Scientist: What surface does this minibinder cover on its target, large ribosomal subunit protein bL9 from Bacteroidota?

The target sequence is: MEVILKEDVPNLGYKDDIVNVKRGYGRNYLIPQGKAYIATESAKKVLAENLKQRAHKIEKIKNEAQELAGKLEGVSLTIGAKTSSTGTIFGSVTNIQIADALKEKGFDIDRKLIVIKDSVKEVGAYKATVKLHKEVSVEIPFEVVSE

The starting binder is: DPFKPLSKMTMEQAVAYLERRFAEATLSDAQKLFVRSGLARAKELIRLIKAETGSKRKAAYKDKFEEIGALVYDVLDDPEDPNFDPEYFMSRLN

Computed backbone of the complex, before any changes:
């Protein structure tokens, strides 16, 4: 009998696989346990449409991240900080300040997505990485100036 | 289709049904070994299920019992299967 898996089943297949099983394994184990359902033509059509919609959703999220990365490529930031007479910064430049500066430029970016690789201790030019997606990142140049 | 679903029986009824079918079956020596071992394991799982108080472990024993019952049923339902793999079937009893 042909069944569609609702979950991963060891030694049989993965969720959404269409597999052939003996009728005992299907009718006495997989189906009653809610691990599979009968692969009717109607069920196969519903499955194919659901997989297509899921693929579109994943692609849409990645494309939206790429669009945002493209808009951010031309952005540069200026961060004001309190400094000593030698230009050493009191405190630190944080991802919160980068997020706030981006918001002033019209970009509402979650601060958790912003990574500053280097320790910012003096006035100067630096870069922050914005991780918009697992496969999409953009570097934003920022300059720290004395207030 | 004369298929009698094990899922609508108690565990004891399912074992008794499979034992009756085993007594009437013509099986190879490898199939007989699997069915005997599978029924023995199923009886042990009934004992473990009845003694178990933890919900996760009890559910795991029930799942294994139902899988073993289905595998024994399949051997009894198609004793002439040229693709019967004794090593695979025996491994599923653990």
């Amino acid at each position: 009998m042909e069944v569609i898996l609702k979950e991963d089943v060891p030694n049989l297949g993965y969720k959404d696989d269409i597999v052939n099983v003996k009728r005992g394994y299907g009718r006495n184990y997989l189906i009653p346990q809610g691990k599979a359902y009968i692969a009717t033509e109607s069920a196969k059509k519903v499955l194919a449409e659901n997989l297509k919609q899921r693929a579109h959703k994943i692609e849409k999220i990645k494309n939206e991240a790429q669009e945002l990365a493209g808009k951010l490529e031309g952005v540069s930031l200026t961060i004001g900080a309190k400094t000593s007479s030698t230009g050493t910064i009191f405190g630190s430049v944080t991802n919160i300040q980068i997020a706030d500066a981006l918001k002033e430029k019209g970009f509402d970016i979650d601060r958790k997505l912003i990574v500053i690789k280097d320790s910012v201790k003096e006035v100067g030019a630096y870069k922050a990485t914005v991780k918009l997606h697992k496969e999409v990142s953009v570097e934003i140049p920022f300059e720290v100036v004395s207030e | 289709d004369p298929f009698k679903p094990l899922s609508k029986m108690t565990m004891e009824q399912a074992v008794a049904y499979l034992e009756r079918r085993f007594a009437e079956a013509t099986l190879s020596d490898a199939q007989k070994l699997f069915v005997r071992s599978g029924l023995a394991r199923a009886k042990e799982l009934i004992r473990l299920i009845k003694a178990e108080t933890g919900s996760k472990r009890k559910a795991a024993y029930k799942d294994k019992f139902e899988e073993i019952g289905a595998l024994v049923y399949d051997v009894l339902d198609d004793p002439e299967d040229p693709n019967f793999d004794p090593e695979y079937f025996m491994s599923r009893l653990n």

Colleague: A mostly helical patch. The target's G24, Y25, N28 and Y29 form the middle, bordered by P32, Q33 and the positively charged K22, R23, R27 and K35. The binder covers it with its N-terminal loop, its third helix and the loop after that. All structures and binding outcomes here are computer predictions, not measurements.

Scientist: The binder's loop residue F3 rests against the target's R23, R27 and N28. Its D74, in helix 3, touches K22 and G24 and hydrogen-bonds to the backbone of G24 and Y25. Is the F3D+D74N variant a stronger binder?

Colleague: No, it's predicted to be far weaker, with no reliable placement on the target. Losing either the aromatic ring or the charged hydrogen-bond acceptor could be responsible. The start remains the running best.

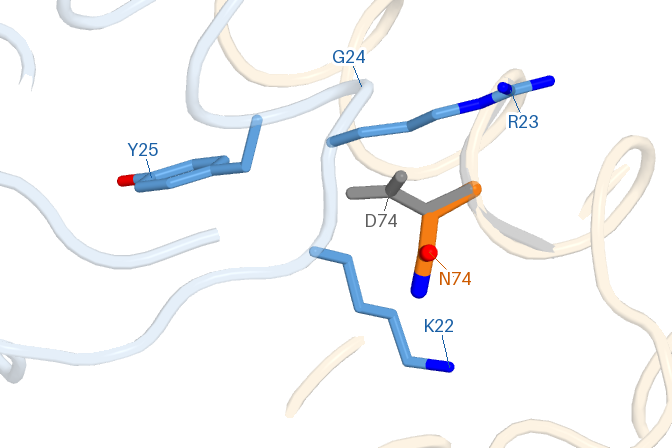
D74N laid onto the earlier design's pose, with the old side chain gray, the new one orange, and target K22, R23, G24 and Y25 blue. These views use one predicted model apiece and draw its polar contacts as dashes; the text follows the consensus of the predictions, so the two can differ.

Scientist: In binder helix 3, E67 lies against the target's Y25 and Y29, hydrogen-bonding to Y25. Tell me if E67Q compromises binding.

Colleague: No, predicted binding is intact, though no better, so E67 stays. Glutamine leaves Y25 and bonds to Y29, while binder R92 bonds to Y25 instead. Binder D63 loses its salt bridge to K35, and binder A70 its contact with N28. The gains and losses may cancel.

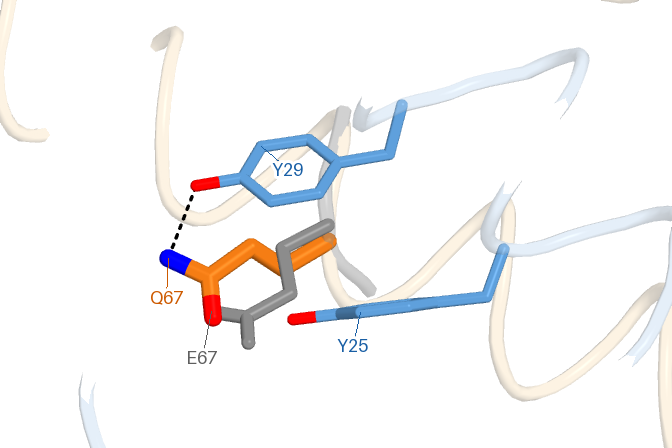
E67Q beside target Y25 and Y29.

Scientist: Besides bridging to K35, D63 in that helix touches and hydrogen-bonds to the target's Y29. Does D63F favour binding or disfavour it?

Colleague: Strongly disfavours it in the prediction, and no dependable bound arrangement emerges. Phenylalanine can make neither polar interaction, and its bulk may add to the cost.

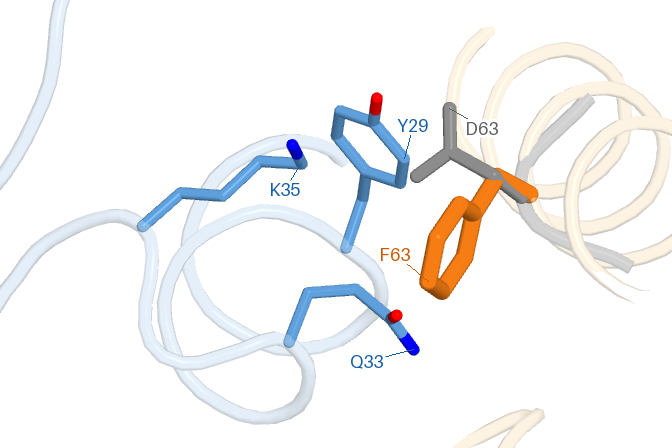
D63F with target Y29, Q33 and K35.

Scientist: The binder's A70, also in helix 3, nestles against the target's Y25 and N28. Is the A70L variant a stronger binder?

Colleague: No, it's computed to be much weaker, and its position on the target is uncertain. The helices probably approach too closely here to admit leucine.

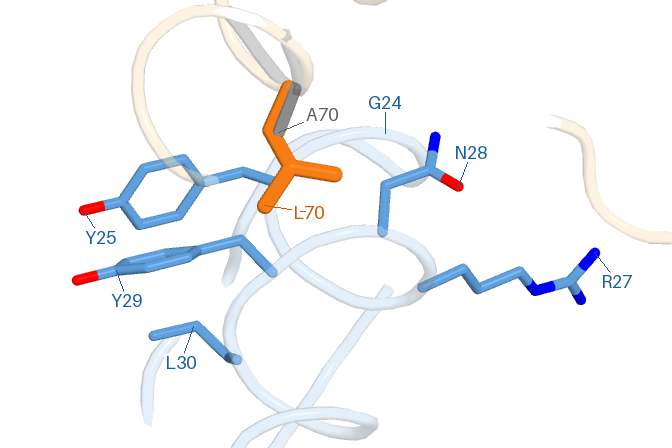
A70L laid onto the earlier design's pose, with target G24, Y25, N28 and Y29 among the residues drawn.

Scientist: The binder's loop residue K4 only grazes the target's N28, and Y73 in helix 3 lies over G24. Tell me if K4V+Y73F compromises binding.

Colleague: It doesn't; it greatly strengthens predicted binding and becomes the running best. V4 still grazes N28 and F73 still covers G24, so the contacts don't explain the gain. Removing a lysine near a positive surface might help, but neither mutation is tested alone.

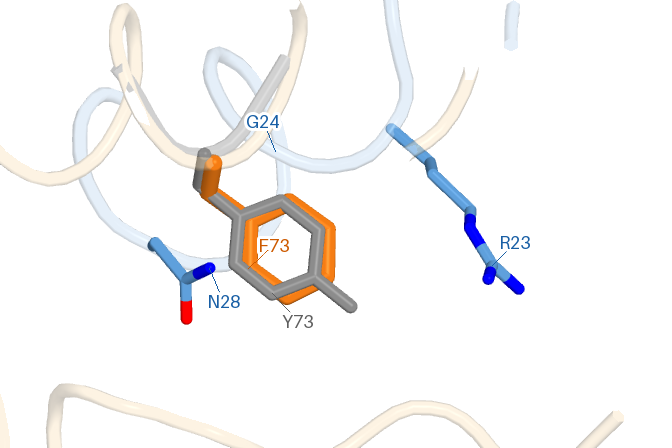
Y73F with target R23, G24 and N28.

Scientist: In that design, the binder's terminal D1 forms a salt bridge with the target's R23, and F73 covers G24. Does D1S+F73Y favour binding or disfavour it?

Colleague: Favours it, by prediction, and both mutations carry forward. S1 hydrogen-bonds to R23, including through backbone, and the restored tyrosine still covers G24. The credit can't be divided, but phenylalanine is evidently not required at 73.

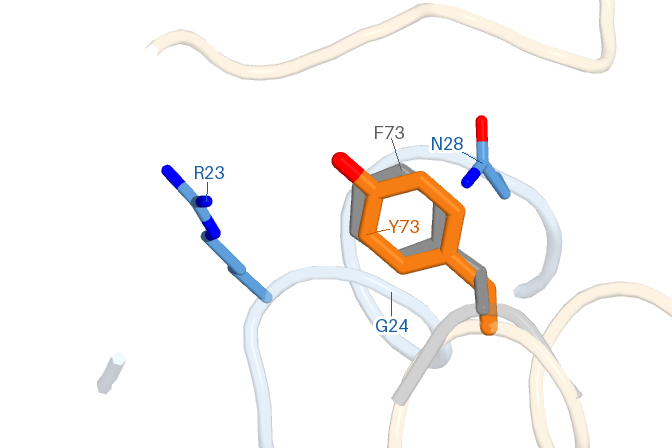
F73Y with target R23, G24 and N28.

Scientist: With binder Y73 over G24, D81 in the loop after helix 3 touches the target's K22 and pairs with its charge. Is the Y73F+D81H variant a stronger binder?

Colleague: No, it's modelled as far weaker, without a trustworthy docking arrangement. F73 is tolerated in an earlier variant, so I suspect the loss of the acid beside K22, although D81H isn't isolated.

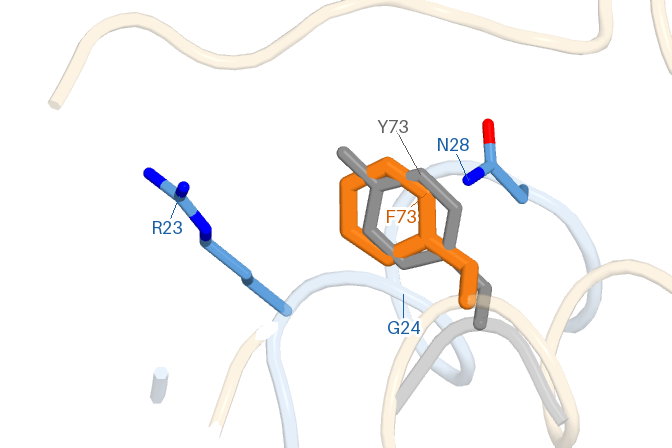
Y73F near target R23, G24 and N28.

Scientist: D77, in binder helix 3, makes a salt bridge to the target's R23. Tell me if D77W compromises binding.

Colleague: Yes, predicted binding is badly compromised. Tryptophan hardly reaches R23, and binder S1 loses its backbone hydrogen bond to that residue too. The aspartate may both offset the arginine's charge and hold it where the binder's N-terminus can meet it.

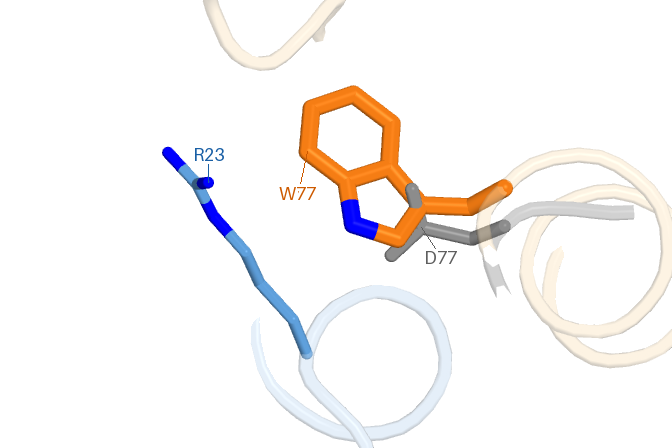
D77W beside target R23.

Scientist: On the same helix, E66 hydrogen-bonds to the target's Q33. Does E66W favour binding or disfavour it?

Colleague: Favours it in the calculation, so W66 joins the running best. The hydrogen bond goes, and the ring only brushes the target's N28, Y29 and Q33. It may shelter the edge of the interface, but such light contacts don't establish a reason.

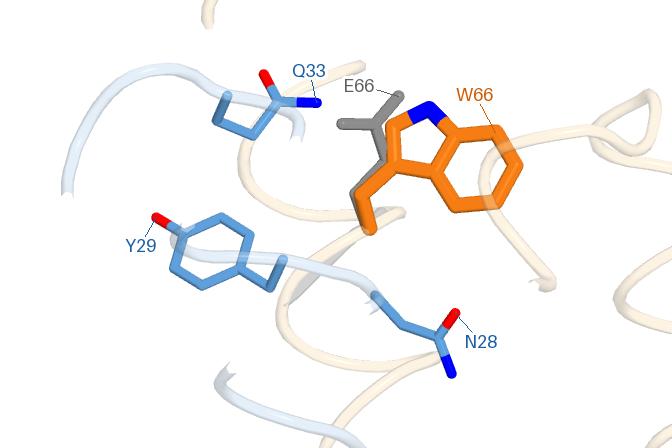
E66W with target N28, Y29 and Q33.

Scientist: Back in the binder's first loop, F3 lies against the target's R23, R27 and N28. Is the F3V variant a stronger binder?

Colleague: No, it's expected to be far weaker. Valine keeps no consistent contact with the target, and binder S1 loses its backbone bond to R23. Being hydrophobic seems insufficient: the site probably needs the reach and flat face of a ring, which suits arginine side chains.

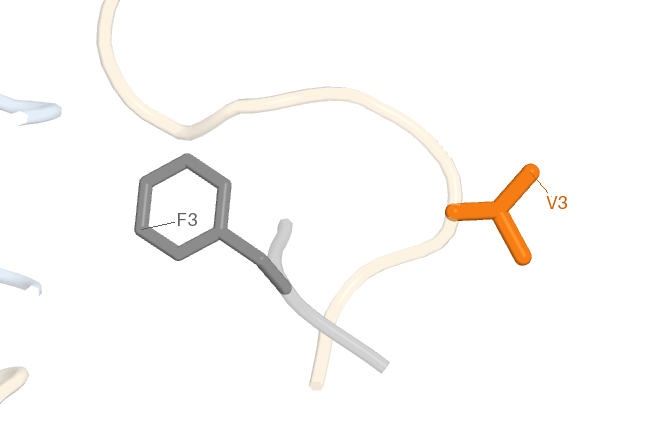
F3V, with the old binder laid onto the new pose and no target residue near enough to draw.

Scientist: Binder D74 touches the target's K22 and G24 and bonds to the backbone of G24 and Y25. Tell me if D74Q compromises binding.

Colleague: Yes, modelled binding is compromised. Glutamine keeps only the K22 contact, and binder E67 lets go of Y25, although W66 settles against Q33 and A70 against Y29. A short carboxylate suits the exposed backbone NH groups at the start of a helix, and a longer, neutral amide probably fits them poorly.

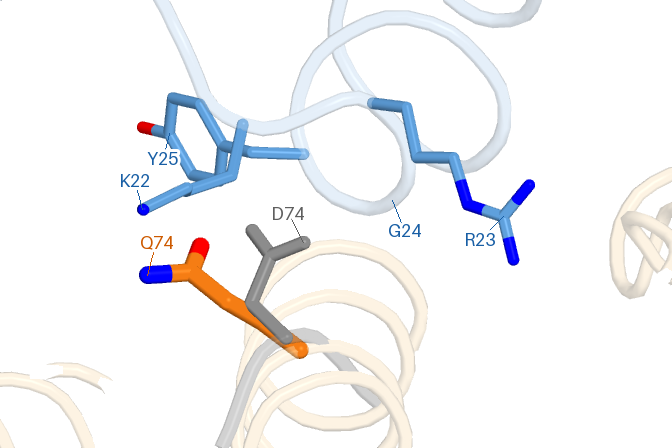
D74Q with target K22, R23, G24 and Y25.

Scientist: In the binder's first loop, S1 has a backbone hydrogen bond to the target's R23, and P5 skims N28. Does S1E+P5D favour binding or disfavour it?

Colleague: Neither, it seems from the prediction, so the running best stands. E1 keeps the backbone bond, and D5 only skims R27 and N28. Neither acid forms a salt bridge, which may be why the extra negative charge adds nothing.

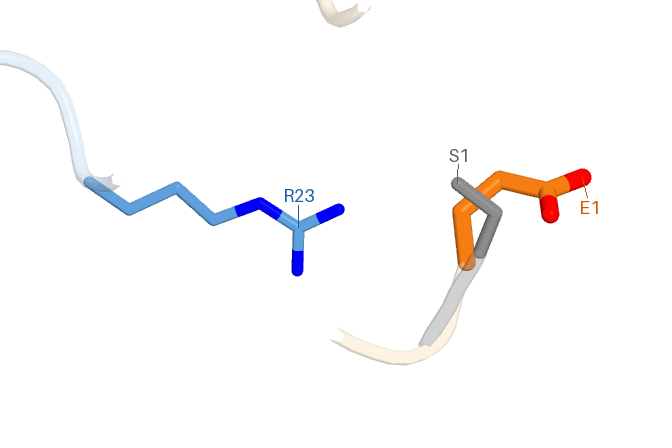
S1E beside target R23.

Scientist: R92, in binder helix 4, has only glancing contact with the target's P10, N11 and Y25. Is the R92K variant a stronger binder?

Colleague: No, it's predicted to bind about as well, and isn't kept. Lysine preserves the charge and the same faint contacts, as might be expected of a conservative swap at the rim.

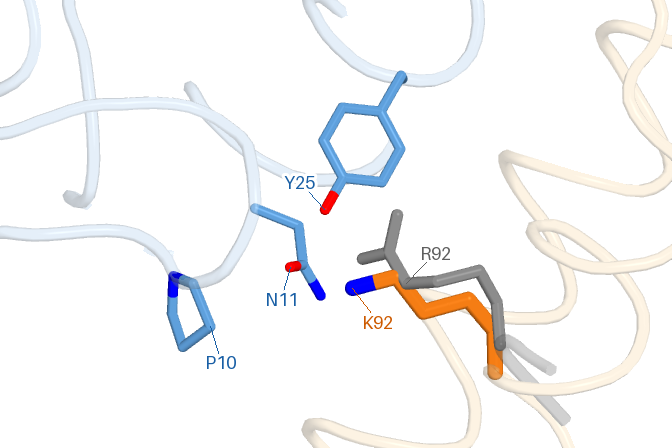
R92K with target P10, N11 and Y25.

Scientist: Binder S1 has its backbone bond to R23, while E87 in helix 4 has no lasting contact with the target. Tell me if S1E+E87D compromises binding.

Colleague: No, computed binding is intact, with no gain to carry forward. E1 retains the bond and D87 stays out of the interface, so the target presumably sees little difference.

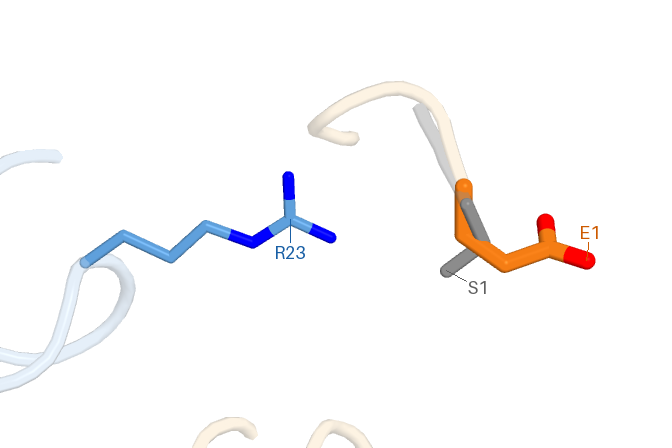
S1E next to target R23.

Scientist: The binder's P5 skims the target's N28, and I49 in helix 2 lies outside the interface. Does P5A+I49V favour binding or disfavour it?

Colleague: Neither, as modelled, and the running best is unchanged. A5 still skims N28, and V49 stays clear. Binder V4 gains a backbone hydrogen bond to N28, perhaps offset by the loss of proline's rigidity.

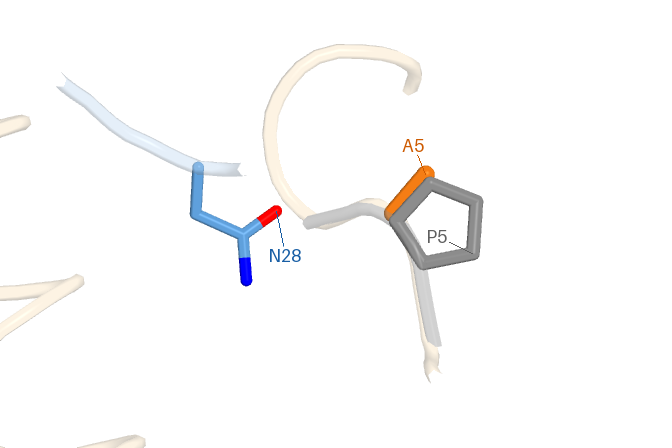
P5A beside target N28.

Scientist: Take binder S1, bonded to the target's R23, together with R92, lightly touching P10, N11 and Y25. Is the S1E+R92M variant a stronger binder?

Colleague: No, its predicted binding is about the same, so neither mutation is kept. The backbone bond survives, and methionine brushes N11 and Y25. A positive charge at 92 appears dispensable, at least in this pairing.

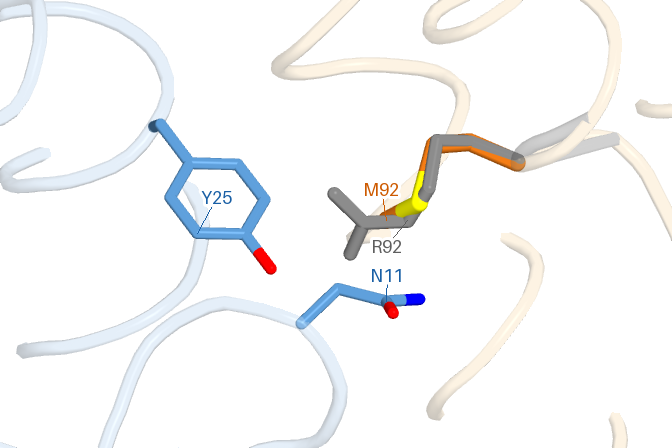
R92M near target N11 and Y25, with the old binder laid onto the new pose.

Scientist: The binder's loop residue L6 presses against the target's N28 and makes a backbone hydrogen bond to it. Tell me if L6Q compromises binding.

Colleague: Yes, binding is predicted to suffer. Glutamine keeps both interactions, yet the target's R23 loses its backbone bond with binder S1 and its salt bridge with D77. Leucine may steady the loop in a way a polar side chain can't, with effects beyond its own contacts.

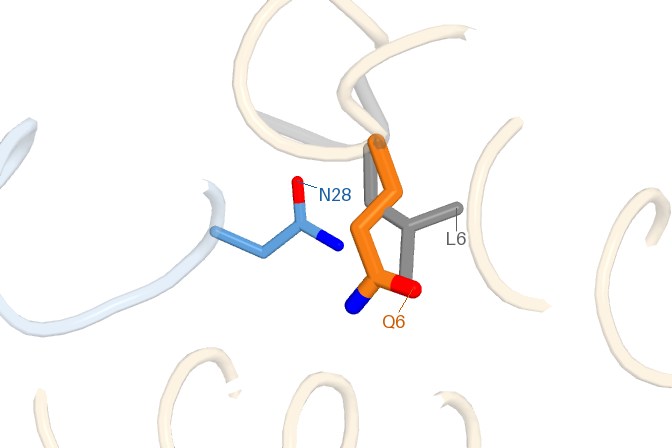
L6Q beside target N28.

Scientist: Binder S1 bonds to the target's R23, while D63 leans on Y29, hydrogen-bonds to it and bridges to K35. Does S1T+D63A favour binding or disfavour it?

Colleague: Disfavours it, according to the prediction. T1 keeps the backbone bond and adds further hydrogen bonding to R23. A63, however, merely grazes Y29 and Q33, and binder E67 loses hold of Y25. The missing aspartate is the likelier cause, consistent with D63F, though the mutations aren't separated.

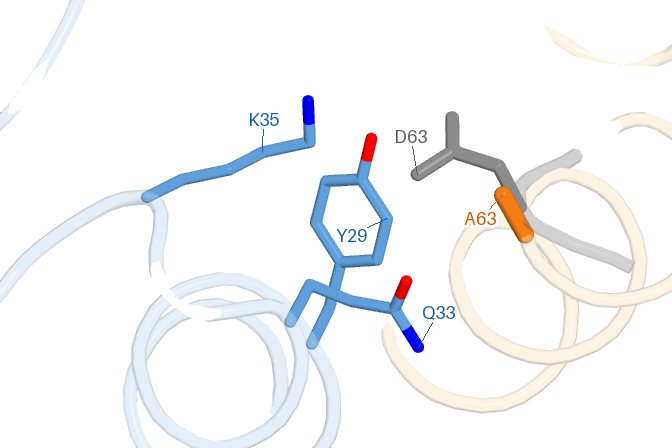
D63A with target Y29, Q33 and K35.

Scientist: Which design ranks best overall?

Colleague: The one carrying D1S+K4V+E66W, with tyrosine at 73 as in the start. It is predicted to bind far better than the starting design, and its interface is modelled with confidence.

Its sequence is: SPFVPLSKMTMEQAVAYLERRFAEATLSDAQKLFVRSGLARAKELIRLIKAETGSKRKAAYKDKFWEIGALVYDVLDDPEDPNFDPEYFMSRLN

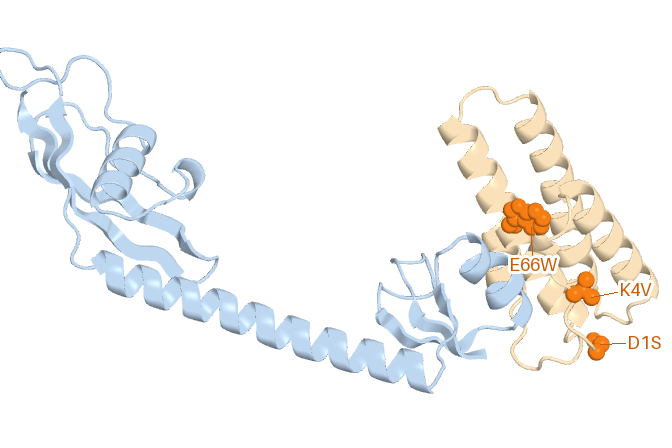
The final complex, with the target pale blue, the binder pale orange and the side chains that differ from the start as orange spheres.

Scientist: So what does this target want from a binder?

Colleague: The predictions favour precisely placed acids: binder D74 at the backbone of the target's G24 and Y25, D77 at R23, D63 at Y29 and K35, and probably D81 at K22. They also favour an aromatic ring at binder position 3 against R23, R27 and N28, leucine at 6, a small residue at 70, and tryptophan over glutamate at 66. Either tyrosine or phenylalanine can cover G24 from position 73. Serine at 1 and valine at 4 accompany predicted gains, but only in paired mutations.

They argue against removing those acids, crowding position 70, shrinking the side chain at 3 or making position 6 polar. Binder positions 1, 5, 67 and 92 tolerate some change, but extra negative charge at the rim brings no predicted benefit without a partner to pair with.